# Designing an antibody against a Streptomyces primase/polymerase domain protein

The target is a DNA primase/polymerase bifunctional N-terminal domain-containing protein from Streptomyces.

Target sequence: MSPVPLAAARSADGSDWVPHHGTHRVTKVGVWWDIVRVSGELGIAALQALRQRTECPIGPVAADPDGFGGPRLYFFVPPGTADHWDVFGTTALGPAFYVVVPDAACVQPPGPHWAVSPDAGRILTCPRALREAVKAAMRFP

Starting antibody Fv, with VH and VL each numbered sequentially: VH: QVQLKQSGPGLVQPGGSLSITCTVSGFSLTNAAIHWVRQSPGKGLEWLGVIYTAGSTKYNTPFTSRLSINKDNSKSQVFFKMNSLQSNDTAIYYCARSPLYFENIFDYWGQGTLVTVSA VL: DIQMTQSPVILSVSPGERVSFSCRASQSVINQLHWYQQRTNGSPRLLIKYIKYLESGIPSRFSGSGSGTDFTLSINSVESEDIADYYCQQSESSPATFGAGTKLELK

Backbone model:
Amino acid sequence: MSPVPLAAARSADGSDWVPHHGTHRVTKVGVWWDIVRVSGELGIAALQALRQRTECPIGPVAADPDGFGGPRLYFFVPPGTADHWDVFGTTALGPAFYVVVPDAACVQPPGPHWAVSPDAGRILTCPRALREAVKAAMRFP
Amino acid sequence: QVQLKQSGPGLVQPGGSLSITCTVSGFSLTNAAIHWVRQSPGKGLEWLGVIYTAGSTKYNTPFTSRLSINKDNSKSQVFFKMNSLQSNDTAIYYCARSPLYFENIFDYWGQGTLVTVSA
Amino acid sequence: DIQMTQSPVILSVSPGERVSFSCRASQSVINQLHWYQQRTNGSPRLLIKYIKYLESGIPSRFSGSGSGTDFTLSINSVESEDIADYYCQQSESSPATFGAGTKLELK
């Protein structure tokens, strides 16, 4: 359905939201993506459920390892997702918010890092797939 | 049927140590985190710390040097230990359950343990 | 730490009246706001999670609303069993913090 996002491949004609110079970037939500934050064990289980889906690519997932209740995972989803997101126990972030986007080189603790790094096409996670993965994770604790 | 039962009240001298055992039933400690919260007239309800399902802990900053939380999953027991108590540590101490997937909400509480630190 | 401010300190009402409890956070807690009831000599009891979702077994006369920093717990027709202290709690940032509570009493 959607064309492959080519922001990185076409950086000359648009901005790239992934920082590359050793510092994280505080970035406004709603411009390139919305965020679904899933915390603790649920976030980890939802990511594992997404990885088992062979027909859906996984978009970027950032982690804050120091979240209250354990790691908080930040799933990067299409803009507008927050307007229609209704899965309690998760937090949808839209344009009123800012998030820390990890530097591309940060792929492990300590601090904010990529659990799933952005690919060259900057593909984002489908909201329906994420919703199903979270619900599946809740059924099998 | 979910229950958290705490060991009984304590009288502690200044500088002494407090130990409370929270025994749970109706769920497994592998499926829920156990938090500790105290309630005093001066500070009301105050979060102290947590032991997560895998055994890692997090403590509220003022308590990091004197608080230890441990558990034994096979005995369904969580152990709370606090050292160097002073009179302002007089409070009711609660253990409370946080369900695996709903971080830091406390859906079931123990009956509370009154701890008095003599002046 | 996020400070949670509840008002008023005491609510005095007649049975059957509607009552509302106010809770304000010193910074946004997004949707991470929960309500507890504590009867005399009892432990806290979870009433509402995530602003508006009633815990199992809680009567439908209880409801919650709000967002960000301003939150409201409501009882649409107070019954004698509702006499208790009511606390809000945020779970957005460590440490978890509670309001000082609002006491509900009958006239």
């Amino acid at each position: 359905m959607s064309p492959v996002p080519l922001a990185a491949a076409r950086s000359a004609d648009g901005s790239d939201w992934v920082p590359h110079h050793g510092t994280h970037r505080v970035t406004k939500v709603g411009v390139w993506w919305d965020i679904v934050r899933v915390s603790g064990e649920l976030g980890i289980a939802a990511l594992q459920a997404l990885r088992q889906r062979t027909e859906c690519p996984i978009g970027p997932v950032a982690a804050d390892p120091d979240g209250f209740g354990g790691p908080r995972l930040y799933f990067f989803v299409p803009p507008g997702t927050a307007d229609h997101w209704d899965v309690f126990g998760t937090t949808a972030l839209g344009p009123a918010f800012y998030v820390v986007v990890p530097d591309a080189a940060c792929v492990q603790p300590p601090g904010p890092h990529w659990a799933v790094s952005p690919d060259a096409g900057r593909i984002l996670t489908c909201p329906r797939a994420l919703r199903e993965a979270v619900k599946a994770a809740m059924r099998f604790p | 049927q979910v229950q958290l039962k705490q060991s009984g009240p304590g009288l502690v001298q200044p500088g002494g140590s407090l130990s409370i055992t929270c025994t749970v039933s109706g769920f497994s400690l592998t499926n829920a985190a156990i938090h500790w919260v105290r309630q005093s007239p001066g500070k009301g309800l105050e979060w102290l710390g947590v032991i997560y399902t895998a055994g890692s802990t997090k403590y509220n900053t003022p308590f990091t040097s004197r608080l230890s939380i441990n558990k034994d999953n096979s005995k369904s027991q969580v152990f709370f230990k606090m050292n160097s108590l002073q009179s302002n540590d007089t409070a009711i101490y609660y253990c409370a359950r946080s369900p695996l997937y709903f971080e830091n909400i406390f859906d079931y509480w123990g009956q509370g343990t009154l701890v008095t630190v003599s002046a | 730490d996020i400070q949670m401010t509840q008002s008023p300190v005491i609510l005095s009402v007649s049975p059957g009246e509607r009552v509302s409890f106010s809770c304000r956070a010193s910074q946004s807690v997004i949707n991470q706001l929960h309500w507890y009831q504590q009867r005399t000599n009892g432990s806290p009891r979870l009433l509402i999670k995530y602003i508006k979702y009633l815990e199992s077994g809680i009567p439908s006369r209880f409801s919650g609303s709000g967002s960000g920093t301003d939150f409201t717990l409501s009882i649409n027709s107070v019954e004698s069993e509702d006499i208790a202290d009511y606390y809000c709690q945020q779970s957005e940032s460590s440490p978890a913090t509670f309001g000082a509570g609002t006491k509900l009493e009958l006239k």

All structures and binding effects described here come from a prediction model, not from laboratory measurement.

## VL I30L + VL E55D

Problem: The starting design is the first reference. How do these two conservative mutations compare with it?

Solution: They are expected to help, and this variant becomes the reference. In CDR-L1, VL L30 rests on target T91, L93 and F97, as isoleucine did. VL position 55 in CDR-L2 makes no lasting contact with either side chain, while VH E103 gains packing against target G69. Leucine may fit the largely hydrophobic patch better, but neither mutation is tested alone.

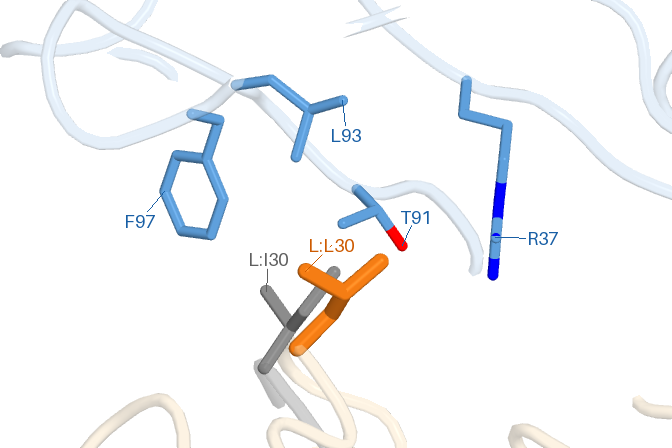
VL I30L beside target R37, T91, L93 and F97, with the old side chain gray, the new one orange and target residues blue. Here and below, any dashes link polar atoms that lie close in one sampled model; a bond that most other predictions lack is treated as absent in the text.

## VH A54T + VL A96G

Problem: What happens when CDR-H2 gains a threonine and CDR-L3 loses a methyl group?

Solution: The variant is inferior by the score. VL A96 packs against target F68, which glycine only grazes, and VH N104 loses its hydrogen bond to that residue's backbone. VH T54 merely brushes target E41. A looser seat for target F68 is a plausible cause.

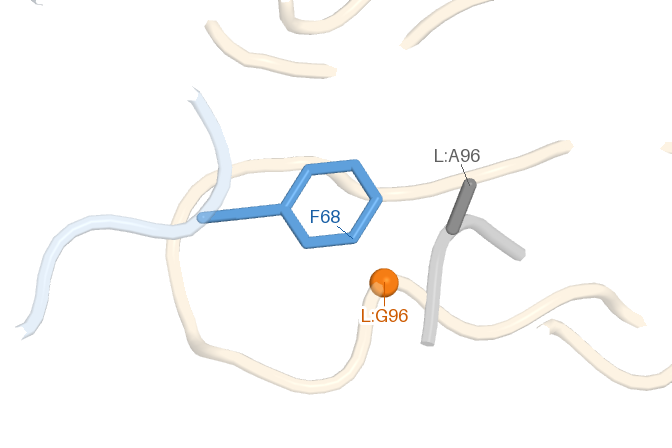
VL A96G beside target F68.

## VH Y101G + VL Y50F

Problem: One tyrosine loses its whole side chain and another only its hydroxyl. What follows?

Solution: This pair is expected to hurt greatly. In CDR-H3, VH Y101 covers target E41, L42, M138 and P141, whereas glycine just skims target L42 and G89. In CDR-L2, VL F50 keeps the tyrosine's packing on target F88 and G89, so the missing VH ring is the likelier cause.

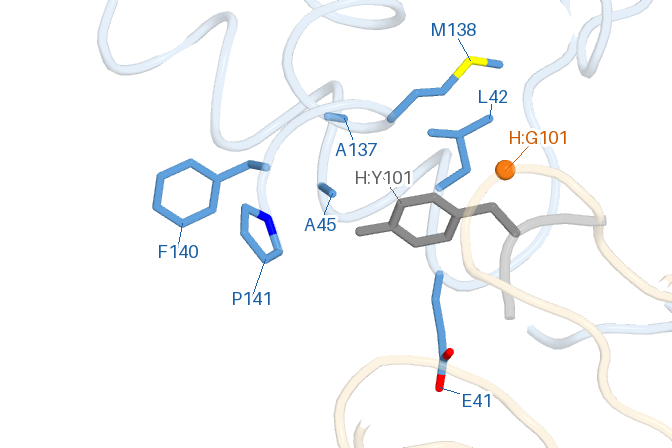
VH Y101G with target E41, L42, A45, A137, M138, F140 and P141.

## VH N104Y + VL K52R

Problem: How does a ring in CDR-H3 fare alongside a different positive side chain in CDR-L2?

Solution: By the score, the variant is far inferior. VH Y104 packs on target F68 and G69 but lacks the asparagine's hydrogen bond to the target F68 backbone. VL R52 hardly reaches target D86, with which lysine forms a salt bridge. Either lost polar contact could matter.

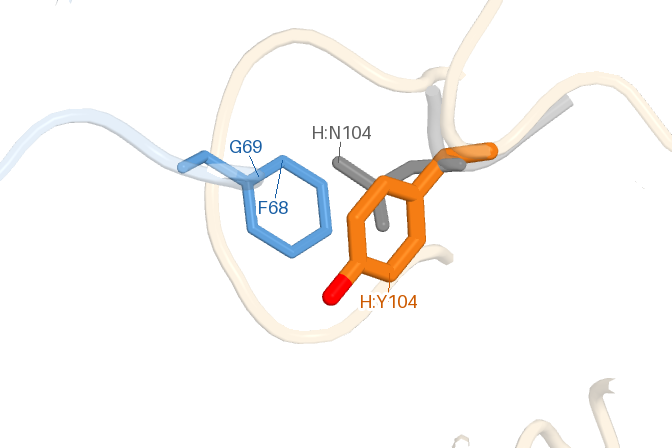
VH N104Y near target F68 and G69.

## VH L100Y + VL K49I

Problem: What comes of enlarging a CDR-H3 residue and removing a framework charge?

Solution: The mutations are expected to hurt badly. In the reference, VH L100 lies against target E41 and VL K49 against target F88. The model cannot place the variant reliably, so there are no new contacts to explain the result.

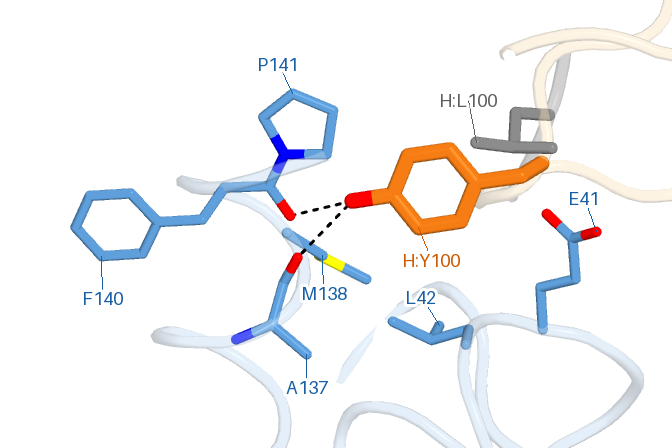
VH L100Y with target E41, L42, A137, M138, F140 and P141.

## VH Y101Q + VL N31Q

Problem: How does glutamine serve at these CDR-H3 and CDR-L1 positions?

Solution: The result is far inferior by the score. VH Q101 retains only target M138 among the tyrosine's partners. VL N31 hydrogen-bonds to target T91 and the target T90 backbone, but the longer glutamine holds no steady contact. The pose shifts: VH T53 bonds to target E41, while VH F102 leaves target G89 and M138. Both original side chains probably help position the antibody.

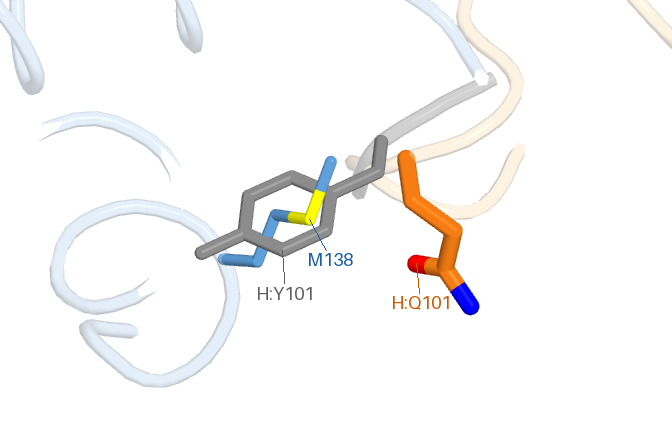
VH Y101Q near target M138, with the old binder laid onto the new pose.

## VH L100Y + VL L30N

Problem: What if one interface leucine becomes aromatic and another becomes polar?

Solution: This is expected to hurt severely, and no dependable pose emerges. Asparagine seems a poor match for target L93 and F97, which VL L30 covers. However, both variants carrying VH L100Y lose a reliable pose, so crowding near target E41 is also a suspect.

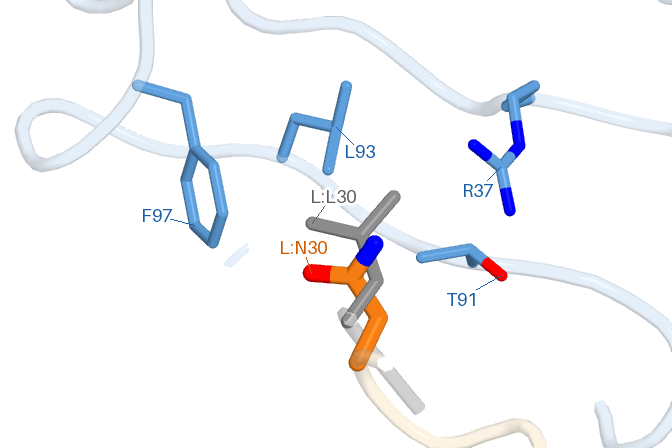
VL L30N with target R37, T91, L93 and F97.

## VL Q32D + VL S91Y

Problem: What do an acid in CDR-L1 and a ring in CDR-L3 do together?

Solution: They leave the variant far inferior by the score, with its placement uncertain. In the reference, VL Q32 hydrogen-bonds to target T91, and VL S91 lightly touches target F68 and R72. Tyrosine may be too large there, or aspartate unsuitable; the result cannot separate them.

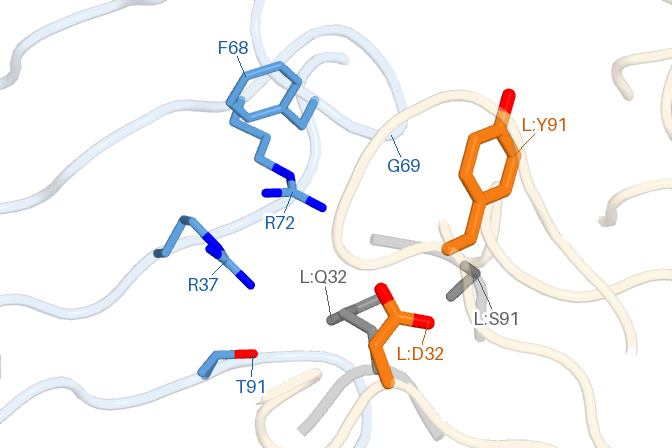
VL S91Y + VL Q32D with target R37, F68, G69, R72 and T91.

## VH E103Q + VL Y50F

Problem: What is the effect of removing a charge from CDR-H3 and a hydroxyl from CDR-L2?

Solution: The variant is superior by the score and becomes the reference. VH Q103 packs on target G69 as glutamate did, and VL F50 stays on target F88 and G89. These unchanged contacts do not explain the gain. A neutral amide may sit more comfortably near acidic target E41, and phenylalanine may suit its nonpolar neighbours, but the credit belongs to the pair.

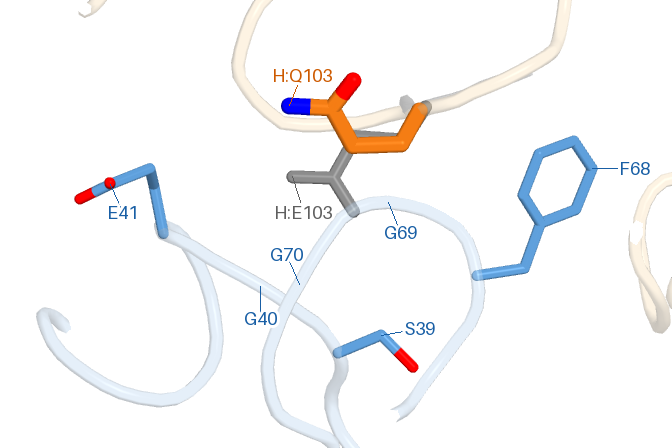
VH E103Q with target S39, G40, E41, F68, G69 and G70.

## VH Q103H + VL F50L

Problem: How do histidine and leucine compare at the same positions?

Solution: They are expected to hurt. VH H103 adds hydrogen bonds to target E41 and the target G69 backbone, and VH L100 gains packing on target P141. VL L50 keeps target F88 but loses target G89. A flat ring may cover that loop better, and the extra bonds bring no net gain.

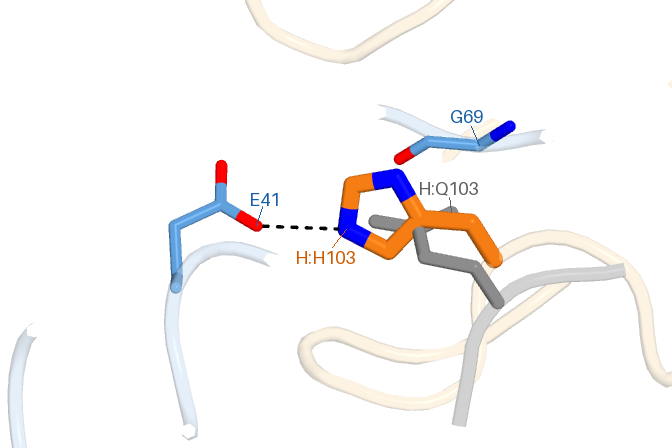
VH Q103H beside target E41 and G69.

## VH Q103Y + VL Y53M

Problem: What happens when CDR-H3 gains a tyrosine and CDR-L2 gives one up?

Solution: The score marks this variant as inferior. VH Y103 stays on target G69 and adds a hydrogen bond to target E41. VL M53 still packs on target F88 but lacks the tyrosine's bond to target D86. Although VL K52 gains contact with target F88, VH F102, VL K49 and VL F50 all lose it, suggesting a disturbed cluster around that ring.

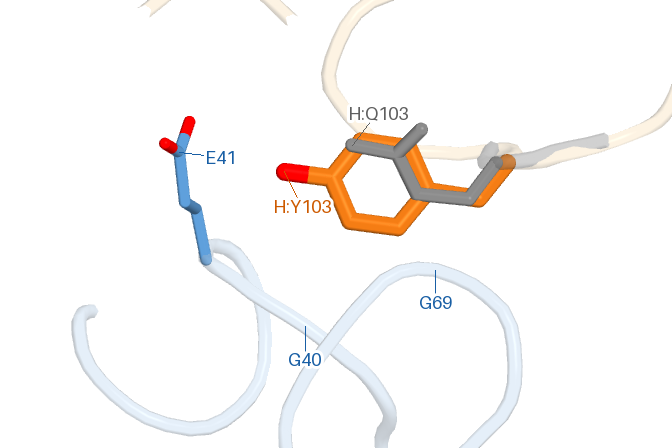
VH Q103Y with target G40, E41 and G69.

## VL S91T + VL S93Y

Problem: What follows from enlarging two CDR-L3 serines?

Solution: The pair is expected to hurt substantially. Both positions still only graze target F68, and VL T91 also brushes target R72, as serine did. Elsewhere, framework VH W47 loses its packing on target F68, and VH N104 loses its bond to that backbone. Added bulk may nudge the target loop out of place.

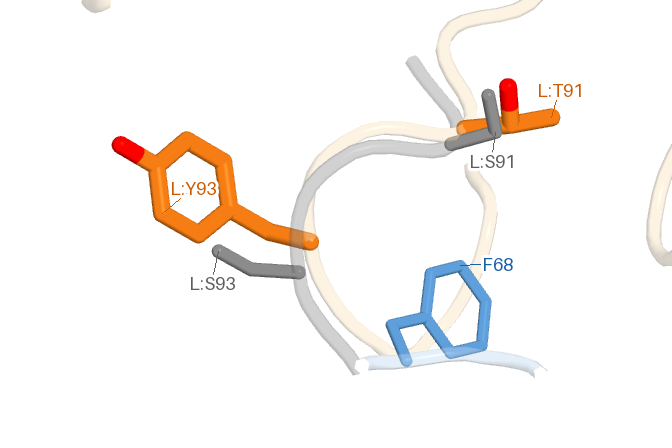
VL S91T + VL S93Y near target F68.

## VH N104G + VL L30V

Problem: How does the interface respond to two smaller side chains?

Solution: This variant is inferior by the score. VH G104 gives up the asparagine's hydrogen bond and most of its contact with target F68. VL V30 reaches target T91 and F97 but no longer target L93. VL S91 gains packing on target F68 and a backbone bond to target R72, apparently too little to compensate.

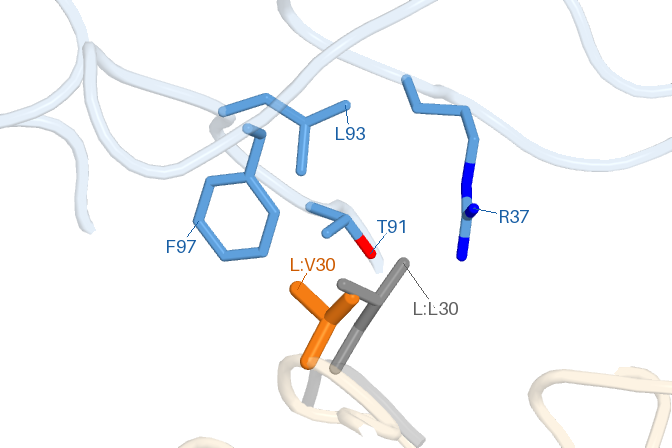
VL L30V with target R37, T91, L93 and F97.

## VH Y101R + VH N104W

Problem: What do arginine and tryptophan bring to CDR-H3?

Solution: They are expected to hurt greatly, and the model finds no trustworthy pose. Arginine could in principle pair with target E41, but it replaces a ring covering nonpolar target L42, M138 and P141. Tryptophan may crowd target F68, where asparagine bonds to the backbone. Both explanations are conjecture.

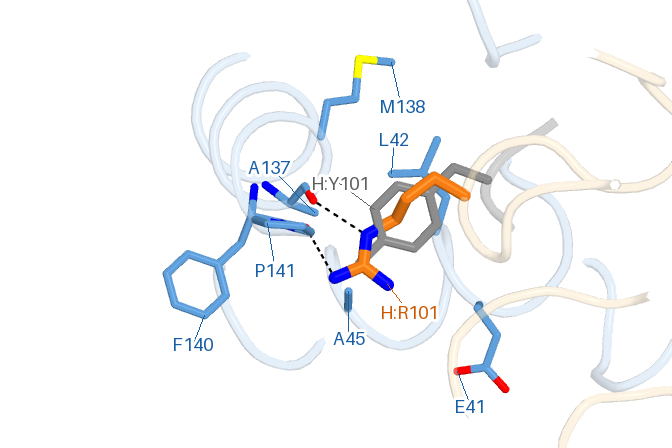
VH Y101R with target E41, L42, A45, A137, M138, F140 and P141.

## VH Y52R + VL S91G

Problem: How does arginine in CDR-H2 combine with glycine in CDR-L3?

Solution: The variant is about level by the score, so the reference stands. VH R52 keeps the packing on target G69 and adds hydrogen bonds to the backbone of target G67 and F68. VL G91, like serine, only skims target F68 and R72. VH Y101 and VH Q103 gain contacts with target S39, but VH N104 loses its bond to target F68, and VL E92 its salt bridge and backbone bond to target R72. Gains and losses seem to cancel.

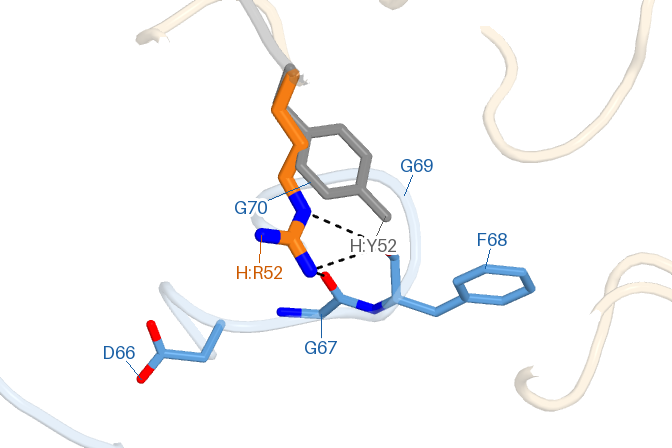
VH Y52R with target D66, G67, F68, G69 and G70, the old binder laid onto the new pose.

## VL Q32L + VL S93Y

Problem: What results from leucine in CDR-L1 with tyrosine in CDR-L3?

Solution: Little change is expected, and the reference is kept. VL L32 drops the hydrogen bond to target T91 and only brushes target R37 and T91, so that bond appears dispensable. VL Y93 grazes target F68 as serine does. Its tolerance here points toward VL S91T as the trouble in their earlier pairing, though neither is tested alone.

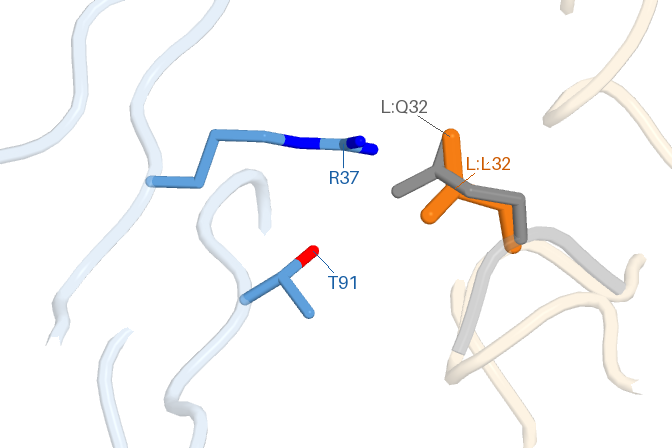
VL Q32L beside target R37 and T91.

## The resulting design

The best design carries VH E103Q + VL I30L + VL Y50F + VL E55D. It is far superior to the start by the score, and its predicted interface is confident.

Final sequences: VH: QVQLKQSGPGLVQPGGSLSITCTVSGFSLTNAAIHWVRQSPGKGLEWLGVIYTAGSTKYNTPFTSRLSINKDNSKSQVFFKMNSLQSNDTAIYYCARSPLYFQNIFDYWGQGTLVTVSA VL: DIQMTQSPVILSVSPGERVSFSCRASQSVLNQLHWYQQRTNGSPRLLIKFIKYLDSGIPSRFSGSGSGTDFTLSINSVESEDIADYYCQQSESSPATFGAGTKLELK

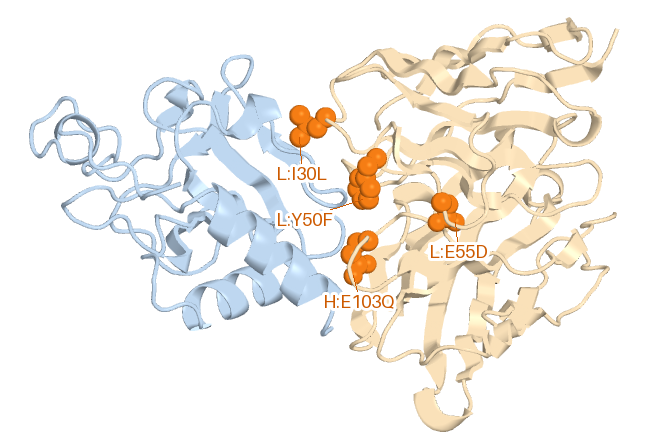
The whole final complex, with the target pale blue, the binder pale orange and side chains that differ from the start as orange spheres.

## What this target wants from a binder

The predictions favor close packing around two target loop phenylalanines. Target F68 is surrounded by VH W47, VH K58, VH N104, VL S94 and VL A96, with the asparagine also bonding to its backbone. Target F88 meets VL K49 and the rings of VH F102, VL F50 and VL Y53.

They also favor tyrosine at VH 101 across target E41, L42, M138 and P141, leucine at VH 100 beside it, and leucine at VL 30 on target T91, L93 and F97. Neutral glutamine at VH 103 suits the spot by target G69. Polar support comes from VL N31 at target T90 and T91, VL K52 and VL Y53 at target D86, and VL E92 at target R37 and R72.

Because mutations come in pairs, the cautions are inferences: avoid replacing VH Y101 or VH N104, enlarging VH L100 or VL S91, or shrinking VL L30 or VL A96. New hydrogen bonds to target E41 bring no predicted improvement in these variants, while the favored mutations are modest ones that preserve existing packing.